A binder for this site on small ribosomal subunit protein uS19 faces a mixed chemical problem. Helices and loops present leucine, valine and proline side chains alongside amides and charged groups, so the binder must cover nonpolar surface without leaving polar atoms cut off from both water and a partner. All structures here are predicted, and effects on binding are judged by computation from those models rather than measured.

Target sequence: MSRSVSKGPFVDLHLVNKVLSARQNNDKKPIKTWSRRSTILPDFIGLTISVHNGRQHVPVFVTENMVGHKLGEFSHTRTFKGHAGDKKAAGSKR

Starting antibody Fv: VH: QVQLQQSDAELVKPGASVKISCKASGYQVILYTIHWVKQKPEQGLEWIGYILILVGVAKYNEKFKGKATLTADKSSSTAYMQLNSLTSEDSAVYFCKMSLTPYWGQGTTLTVSS VL: DIVMTQSQKFMSTSLGNRVSVTCKASQNIDNDLAWFQQKPGQSPKTLIYSASNRASGVPDRFTGSGSGTDFTLTINNVQSEDLAEYFCQQDYRDPYTFGGGTKLEIK

Predicted complex (target, then binder):
Amino acid sequence: MSRSVSKGPFVDLHLVNKVLSARQNNDKKPIKTWSRRSTILPDFIGLTISVHNGRQHVPVFVTENMVGHKLGEFSHTRTFKGHAGDKKAAGSKR
Amino acid sequence: QVQLQQSDAELVKPGASVKISCKASGYQVILYTIHWVKQKPEQGLEWIGYILILVGVAKYNEKFKGKATLTADKSSSTAYMQLNSLTSEDSAVYFCKMSLTPYWGQGTTLTVSS
Amino acid sequence: DIVMTQSQKFMSTSLGNRVSVTCKASQNIDNDLAWFQQKPGQSPKTLIYSASNRASGVPDRFTGSGSGTDFTLTINNVQSEDLAEYFCQQDYRDPYTFGGGTKLEIK
């Protein structure tokens, strides 16, 4: 009966404000967050969001196909052992 | 698939206020920001600001602070722009636009007549 | 504010020709530029974003190029439906300003 109350997509307001401020100032520095459950919004595209995985902040470069997913889906718990071969390129802001 | 439907044209007197609506429909539309743009025939296009419907956060072009107020209703996926203290300089076509997509509303013509 | 200048207000061409619309920014905006098409009596339509990326559904005869301050929209093989006004807009830093527009006529 009361199966669920639909809340719609969740996004952390502090994260939204950081993203919007960064876009307003064209600031490309990574944005740190603990908000693994925040929905990735279109305005996040082209930014790097460093999402905490319980141990460290994992940089996530946001692409268009990530919109609508949760940030936590892209912040792995695996210890990083790789090298520079997976470096990101500049992305589209829009 | 995505559609932005704006409210009808308005004819108003100087000094009045008007509220223009922009209803978004389609997949995941509340995740996007809605931008508002003013077009006058002789002056081209001006960016007014945007609002994120999902949380109601708005940002404004400094030129339009005090003139425009952006609000949203998440449940109806509708963005609103209120224009205050209208003068003949506010007579224009106003568009809403969904960020990062080709989708624009059809425009709302505002005529401020003395 | 960043001023976007489209020095040509009017251009005339013939079907099948190539035409280039220019847009100059008053400062570096990287590749943060969009091109819009507006046909008479209609709302604008996004053609190009990020200087060179075509929006969904835009024919490949529309190409965008440039970076920094100088940008070009090129229309190859001009068709009759390309009769419109073309605007650039920067989205590098708010306020996100537009160029003055270029009206394209087809003879």
């Amino acid at each position: 009966m009361s199966r669920s109350v639909s809340k719609g997509p969740f996004v952390d307001l502090h994260l939204v404000n950081k993203v919007l401020s960064a876009r307003q100032n064209n600031d490309k520095k990574p944005i740190k967050t603990w908000s693994r459950r925040s929905t990735i919004l279109p305005d996040f595209i082209g930014l790097t969001i460093s999402v905490h995985n319980g141990r460290q902040h994992v940089p996530v470069f946001v692409t268009e196909n990530m919109v609508g997913h949760k940030l936590g889906e892209f912040s792995h718990t695996r210890t990083f052992k790789g090298h520079a071969g997976d470096k990101k390129a500049a992305g589209s802001k829009r | 698939q995505v559609q932005l439907q704006q409210s009808d044209a308005e004819l108003v007197k100087p000094g009045a206020s008007v509220k223009i609506s922009c209803k978004a429909s389609g997949y995941q539309v509340i995740l996007y920001t809605i931008h508002w743009v003013k077009q006058k025939p002789e002056q081209g296009l001006e960016w007014i600001g945007y609002i994120l419907i999902l949380v109601g956060v708005a940002k404004y072009n400094e030129k339009f602070k005090g003139k425009a107020t952006l609000t949203a209703d998440k449940s109806s996926s509708t963005a609103y722009m209120q224009l205050n203290s209208l003068t003949s300089e506010d007579s224009a076509v106003y568009f809403c636009k969904m960020s990062l997509t080709p989708y624009w509303g059809q425009g709302t013509t505002l005529t401020v007549s003395s | 504010d960043i001023v976007m200048t489209q020095s040509q207000k009017f251009m005339s061409t013939s079907l099948g020709n190539r035409v280039s619309v220019t847009c100059k920014a008053s400062q570096n905006i990287d590749n943060d530029l969009a091109w819009f098409q507006q046909k008479p009596g209609q709302s604008p339509k996004t053609l190009i974003y990020s200087a060179s990326n075509r929006a969904s559904g835009v024919p490949d005869r529309f190409t965008g190029s440039g970076s920094g301050t100088d940008f070009t929209l090129t229309i190859n093989n001009v068709q009759s439906e390309d009769l419109a006004e073309y605007f650039c807009q920067q989205d590098y830093r708010d306020p996100y300003t537009f160029g003055g527009g270029t009206k394209l006529e087809i003879k």

Numbering is sequential along each chain, and residues marked VH or VL belong to the binder. In the starting model, the first two VH loops cover target residues including Pro9, Leu13, Leu20, Leu41 and Pro42, while VL reaches target Gln24, Asn26, Lys93 and Arg94. Each mutant is compared with its parent, the best design up to that point.

Problem: What does VH p.Leu100Arg, in CDR-H3, do to the starting design?

Solution: The mutant ranks better and becomes the parent. Leucine rests against target Pro42 alone. Arginine keeps that contact, extends to target Ile45 and donates a hydrogen bond to the Pro42 backbone. Its long stem and polar tip probably gain enough to offset the nearby positive charge of target Arg23.

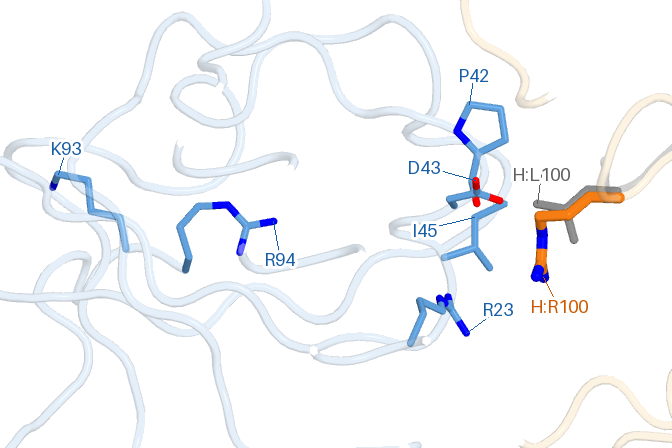
VH p.Leu100Arg is shown with the old side chain in gray, the new one in orange, and target residues including Arg23, Pro42 and Ile45 in blue. Each close-up shows one of several predicted models, with close polar atoms joined by dashes; the text follows the consensus of the predictions, so the two can differ.

Problem: How does a small hydroxyl side chain fare at the same position, in VH p.Arg100Ser?

Solution: It scores far below the parent. Serine makes no lasting contact with the target, giving up both the backbone hydrogen bond and the packing against Pro42 and Ile45. It can donate a hydrogen bond, but appears too short to deliver one here.

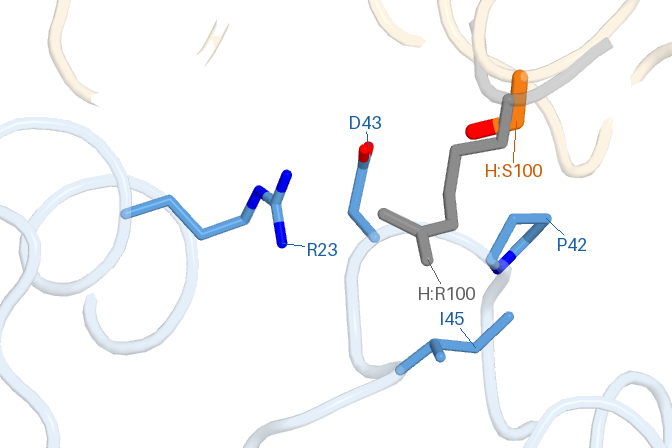
VH p.Arg100Ser is shown with target Arg23, Pro42, Asp43 and Ile45.

Problem: What is the effect of an amide there, in VH p.Arg100Asn?

Solution: This replacement is predicted to be strongly deleterious. Asparagine only grazes target Pro42, Asp43 and Arg94, and does not reproduce the hydrogen bond made by arginine. Polarity without reach seems to be insufficient.

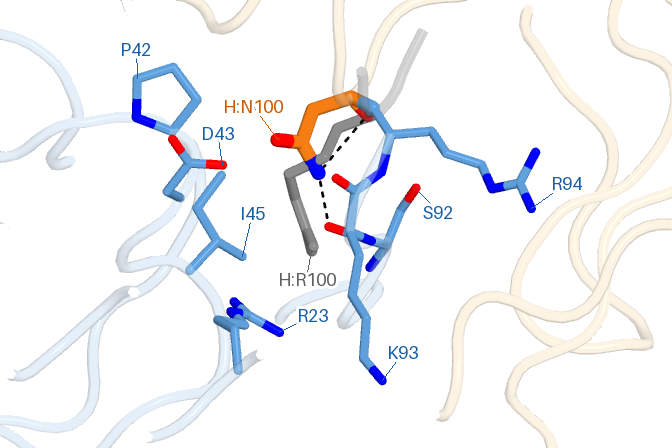
VH p.Arg100Asn appears among target residues including Pro42, Asp43 and Arg94.

Problem: Where does the nonpolar replacement VH p.Arg100Ile rank?

Solution: It ranks worse, so arginine stays. Like the original leucine, isoleucine lies against target Pro42 but lacks the hydrogen bond and the contact with target Ile45. Keeping some packing may explain why it loses less than serine or asparagine does.

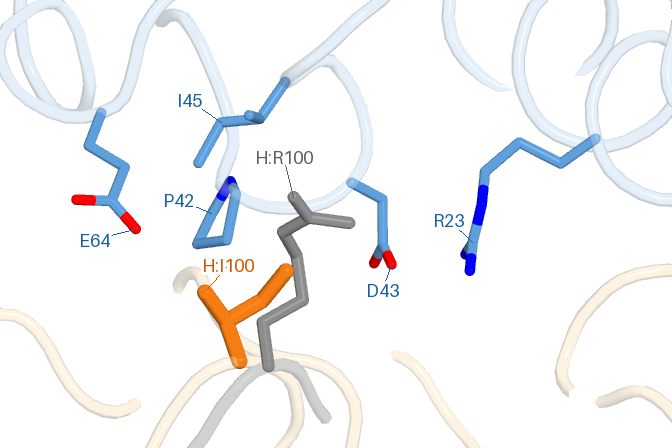
VH p.Arg100Ile is drawn with target Arg23, Pro42, Asp43, Ile45 and Glu64.

Problem: In CDR-L3, VL p.Asp94Gln exchanges an acid for a longer, neutral amide. What follows?

Solution: The mutant scores above the parent and is carried forward. Both side chains lie against target Gln24, but with glutamine the two main chains also share a hydrogen bond. Elsewhere, VH Ser99 gains a hydrogen bond to target Asp43. Neither bond uses the new side chain, so the benefit may come from a small shift in how the loops settle.

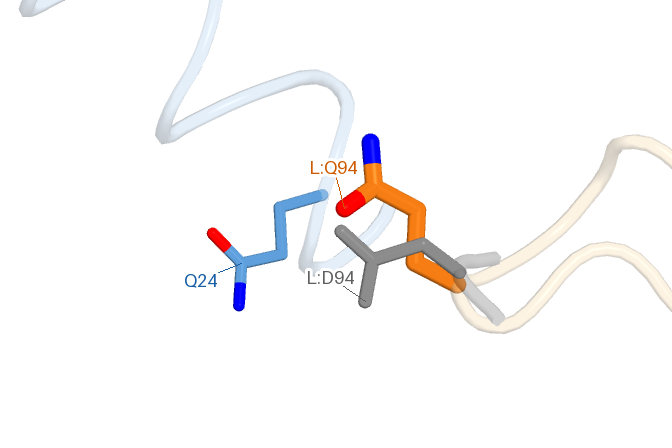
VL p.Asp94Gln is shown beside target Gln24.

Problem: What happens when VH p.Thr33Gly removes a side chain from CDR-H1?

Solution: The change is predicted to be neutral, and the parent is kept. Threonine and glycine both merely brush target Asp43. Nearby packing is redistributed: VH Leu52 leaves target Val16 and Leu41 for Leu20, while VH Val55 and VH Val57 take up Val16. These shifts may roughly cancel.

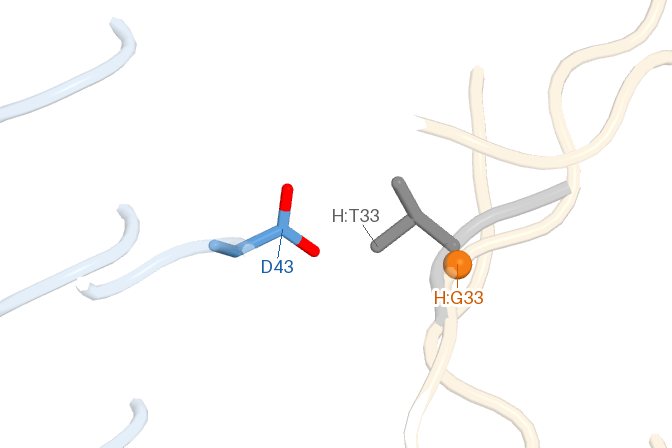
VH p.Thr33Gly is shown with target Asp43.

Problem: How does an aromatic ring in CDR-H1, from VH p.Leu31Phe, compare with the parent?

Solution: The two rank about equally, so leucine remains. Phenylalanine keeps the contacts with target Pro9, Leu41 and Pro42 and adds Thr39, while VH Leu54 also reaches Leu41. However, VH Leu52 loses target Val16 and VH Ser99 loses its hydrogen bond. The patch seems to accept a ring without rewarding it.

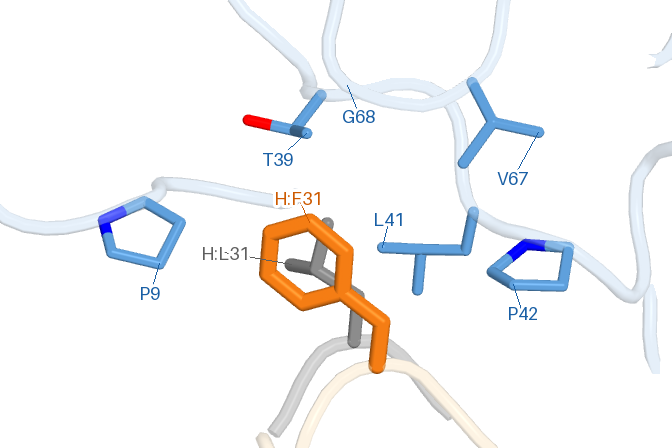
VH p.Leu31Phe appears with target residues including Pro9, Thr39, Leu41 and Pro42.

Problem: VH p.Gln28Asn shortens a CDR-H1 amide by one carbon. What is the result?

Solution: The ranking is essentially unchanged, and the replacement is not kept. Glutamine only skims target Gly68, and asparagine has no consistent partner, so there is probably little to lose. A new contact between VH Leu54 and target Leu41 brings no evident advantage.

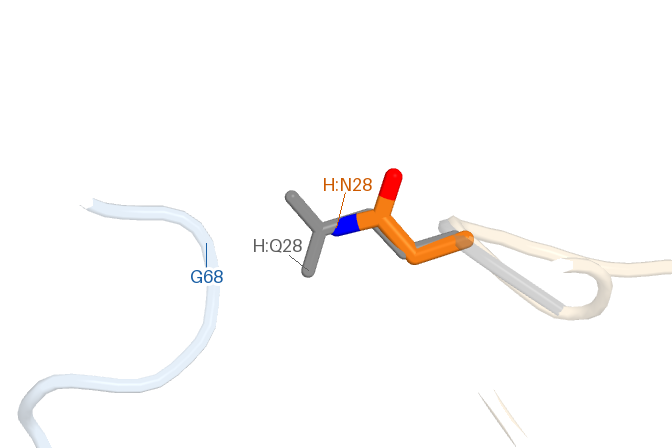
VH p.Gln28Asn is drawn with target Gly68.

Problem: What is predicted for VL p.Tyr92Gln in CDR-L3?

Solution: It is predicted to destabilize the complex. Tyrosine both lies against target Asn26 and forms a hydrogen bond with it, whereas glutamine stays in contact without the bond. The ring and the bond disappear together, so this mutant alone cannot tell us which matters.

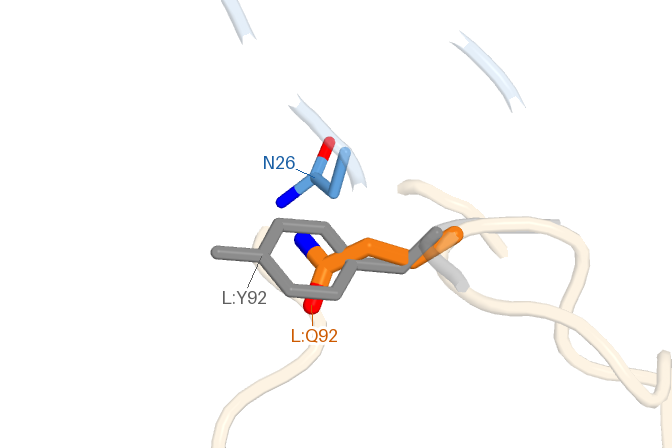
VL p.Tyr92Gln is shown beside target Asn26.

Problem: How does the design respond when VH p.Val55Phe enlarges a nonpolar side chain in CDR-H2?

Solution: It ranks far worse. Valine meets target Leu13, while phenylalanine spreads across Val11, Leu13 and Val16. VH Leu52 loses target Val16 and VH Ser99 loses its bond to target Asp43, but both losses also occur in the neutral VH p.Leu31Phe. The ring may crowd the helix, although the contacts do not explain the size of the drop.

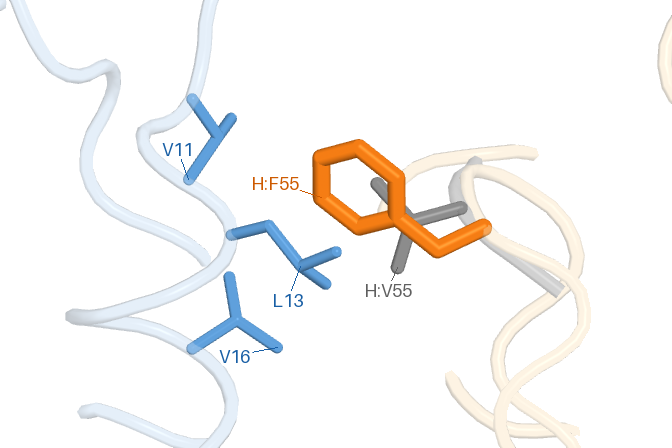
VH p.Val55Phe is shown with target Val11, Leu13 and Val16.

Problem: What comes of removing a CDR-L1 charge with VL p.Asp32Ser?

Solution: The mutant scores level with the parent, which is retained. In the starting model this aspartate forms a salt bridge with target Lys93, but in the present parent it makes only glancing contact with target Asn26. Serine has no persistent contact, and apparently little is given up.

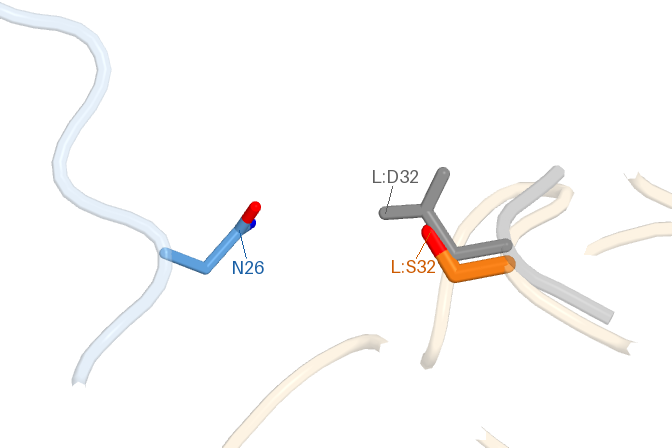
VL p.Asp32Ser appears with target Asn26.

Problem: VH p.Tyr32Trp puts a larger ring system into CDR-H1. How does it score?

Solution: It scores below the parent. Tryptophan sits against target Pro42 as tyrosine does, but VH Arg100 no longer packs against that proline, and VH Ser99 loses its bond to target Asp43. The bulkier indole may disturb CDR-H3 where the two loops share one surface.

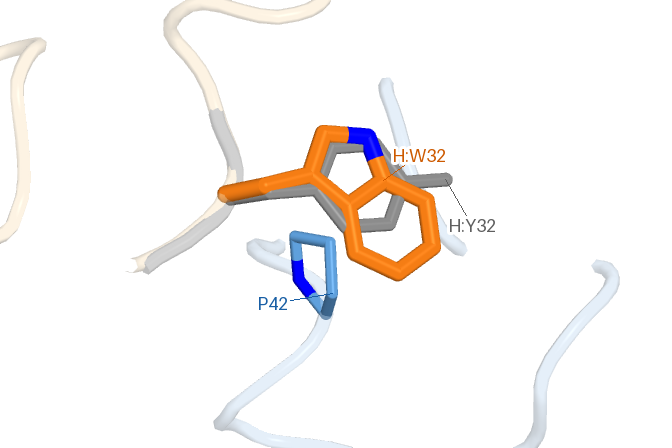
VH p.Tyr32Trp is drawn beside target Pro42.

Problem: What about a flexible, charged side chain there, in VH p.Tyr32Lys?

Solution: This is predicted to destabilize the complex greatly, and tyrosine stays. Lysine still reaches target Pro42, but VH Leu31 loses its contact with the proline and the VH Ser99 hydrogen bond is absent. Aromatic faces pair well with proline rings, and a charged chain is probably a poor substitute.

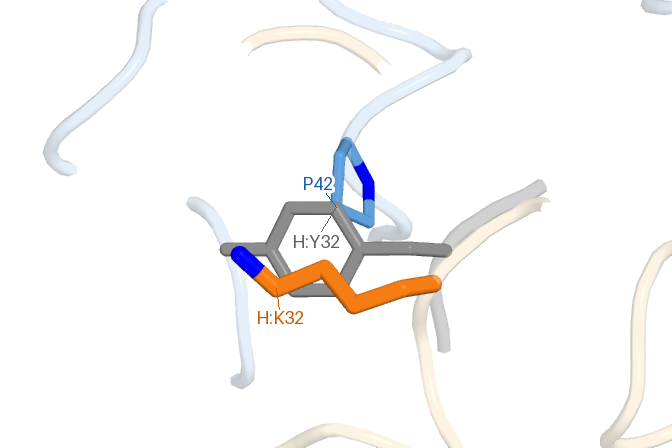
VH p.Tyr32Lys is shown with target Pro42.

Problem: What does the framework replacement VL p.Tyr49Phe do?

Solution: It is predicted to be neutral and is not adopted. Neither ring holds a regular contact with the target, which suggests that the hydroxyl is dispensable. The bond from VH Ser99 to target Asp43 disappears here too, so its loss alone is a weak explanation for any decline.

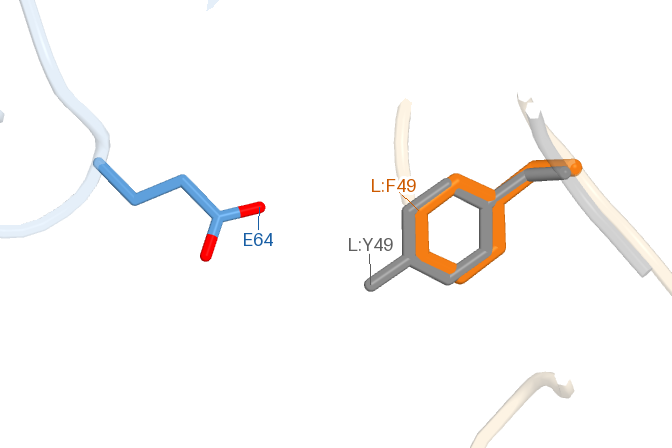
VL p.Tyr49Phe appears with target Glu64.

Problem: Back in CDR-L3, how does the aliphatic replacement VL p.Tyr92Leu rank?

Solution: It falls far below the parent. Leucine touches target Asn26 but forms no hydrogen bond with it. The main-chain bond between VL Gln94 and target Gln24 also goes, along with the VH Ser99 bond and the contact of VH Leu52 with target Val16. A branched side chain may seat this loop differently from a flat ring.

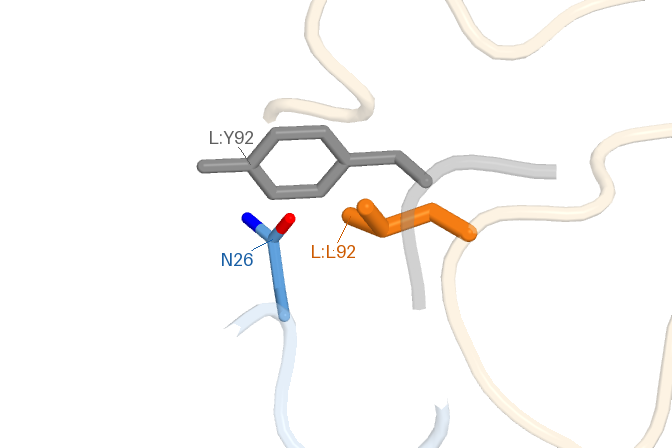
VL p.Tyr92Leu is drawn with target Asn26.

Problem: What is the outcome when VL p.Tyr92Phe removes only the hydroxyl?

Solution: The mutant ranks alongside the parent, which keeps its tyrosine. Phenylalanine loses the hydrogen bond to target Asn26 but preserves the packing. Glutamine and leucine lose the same bond and rank worse, so the aromatic ring is the likelier source of this position's value.

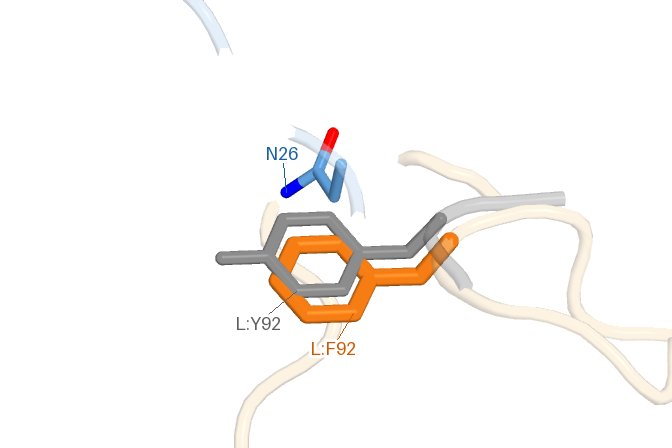
VL p.Tyr92Phe is shown next to target Asn26.

Problem: VL p.Asp30Asn turns a CDR-L1 acid into its amide. What is the effect?

Solution: No appreciable change is predicted, and the parent stands. Aspartate lies at the fringe of target Asn26 and Lys28, and asparagine only brushes Asn26. VL Tyr92 loses its hydrogen bond to Asn26, again suggesting that this bond contributes little.

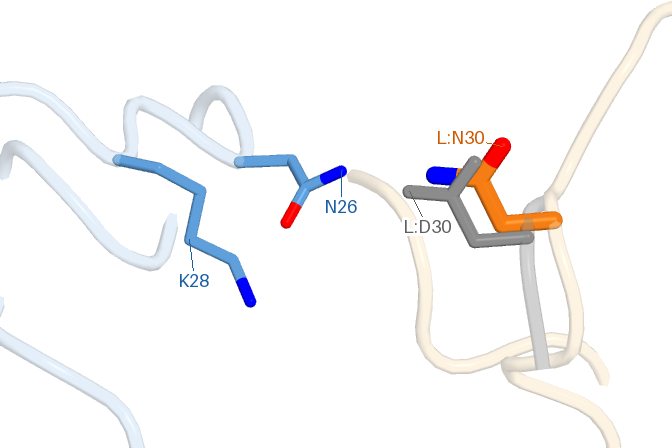
VL p.Asp30Asn appears with target Asn26 and Lys28.

Problem: How does a phenol ring fare in CDR-H1, in VH p.Leu31Tyr?

Solution: It scores about the same as the parent and is not carried forward. Tyrosine covers target Pro9, Leu41 and Pro42 just as leucine does, while VH Leu54 gains target Leu41 and VH Leu52 loses target Val16. As with phenylalanine, the ring seems to add nothing that leucine does not already supply.

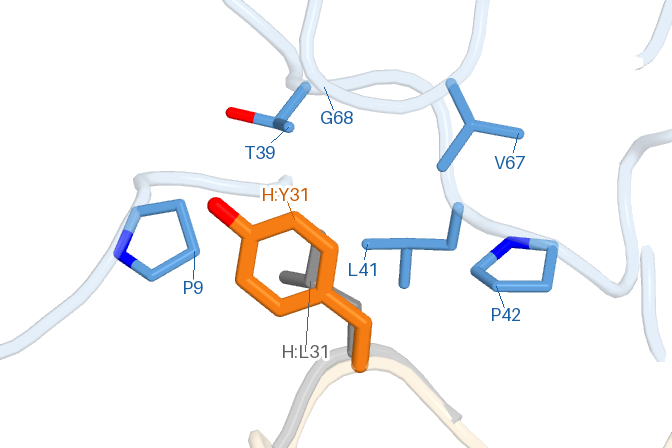
VH p.Leu31Tyr is shown with target residues including Pro9, Thr39, Leu41 and Pro42.

The best design overall is VH p.Leu100Arg + VL p.Asp94Gln. It ranks far better than the starting design, and its interface is predicted with confidence.

Final sequence: VH: QVQLQQSDAELVKPGASVKISCKASGYQVILYTIHWVKQKPEQGLEWIGYILILVGVAKYNEKFKGKATLTADKSSSTAYMQLNSLTSEDSAVYFCKMSRTPYWGQGTTLTVSS VL: DIVMTQSQKFMSTSLGNRVSVTCKASQNIDNDLAWFQQKPGQSPKTLIYSASNRASGVPDRFTGSGSGTDFTLTINNVQSEDLAEYFCQQDYRQPYTFGGGTKLEIK

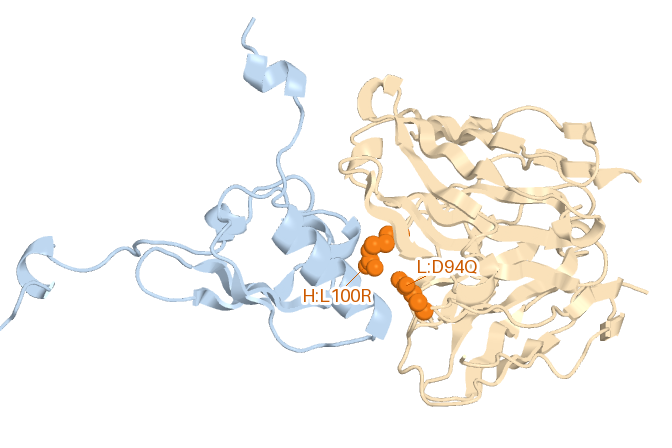
The whole final complex is shown with the target in pale blue, the binder in pale orange, and the side chains that differ from the start as orange spheres.

Against this target, the predictions favor a nonpolar contact surface supplemented by hydrogen bonds to the target's backbone. Around target Pro42, they prefer arginine at VH 100, which can reach both the backbone and target Ile45, and tyrosine at VH 32. VH 31 accepts leucine, phenylalanine or tyrosine. VH Tyr50, VH Leu52, VH Leu54, VH Val55 and VH Val57 cover the patch formed by target Val11, Leu13, Val16, Leu20 and Leu41. Of these, only VH 55 is varied, and there the compact valine is preferred to phenylalanine. Along target Gln24 to Asn26, the models favor an aromatic ring at VL 92 and glutamine over aspartate at VL 94, with VL Arg93 resting against target Asn25 between them.

The predictions argue against short or purely aliphatic side chains at VH 100, tryptophan or lysine at VH 32, a bulky ring at VH 55, and loss of the ring at VL 92. Replacements at the margins, at VH 28, VH 33, VL 30, VL 32 and VL 49, make little predicted difference, and touching more target residues does not by itself earn a better rank.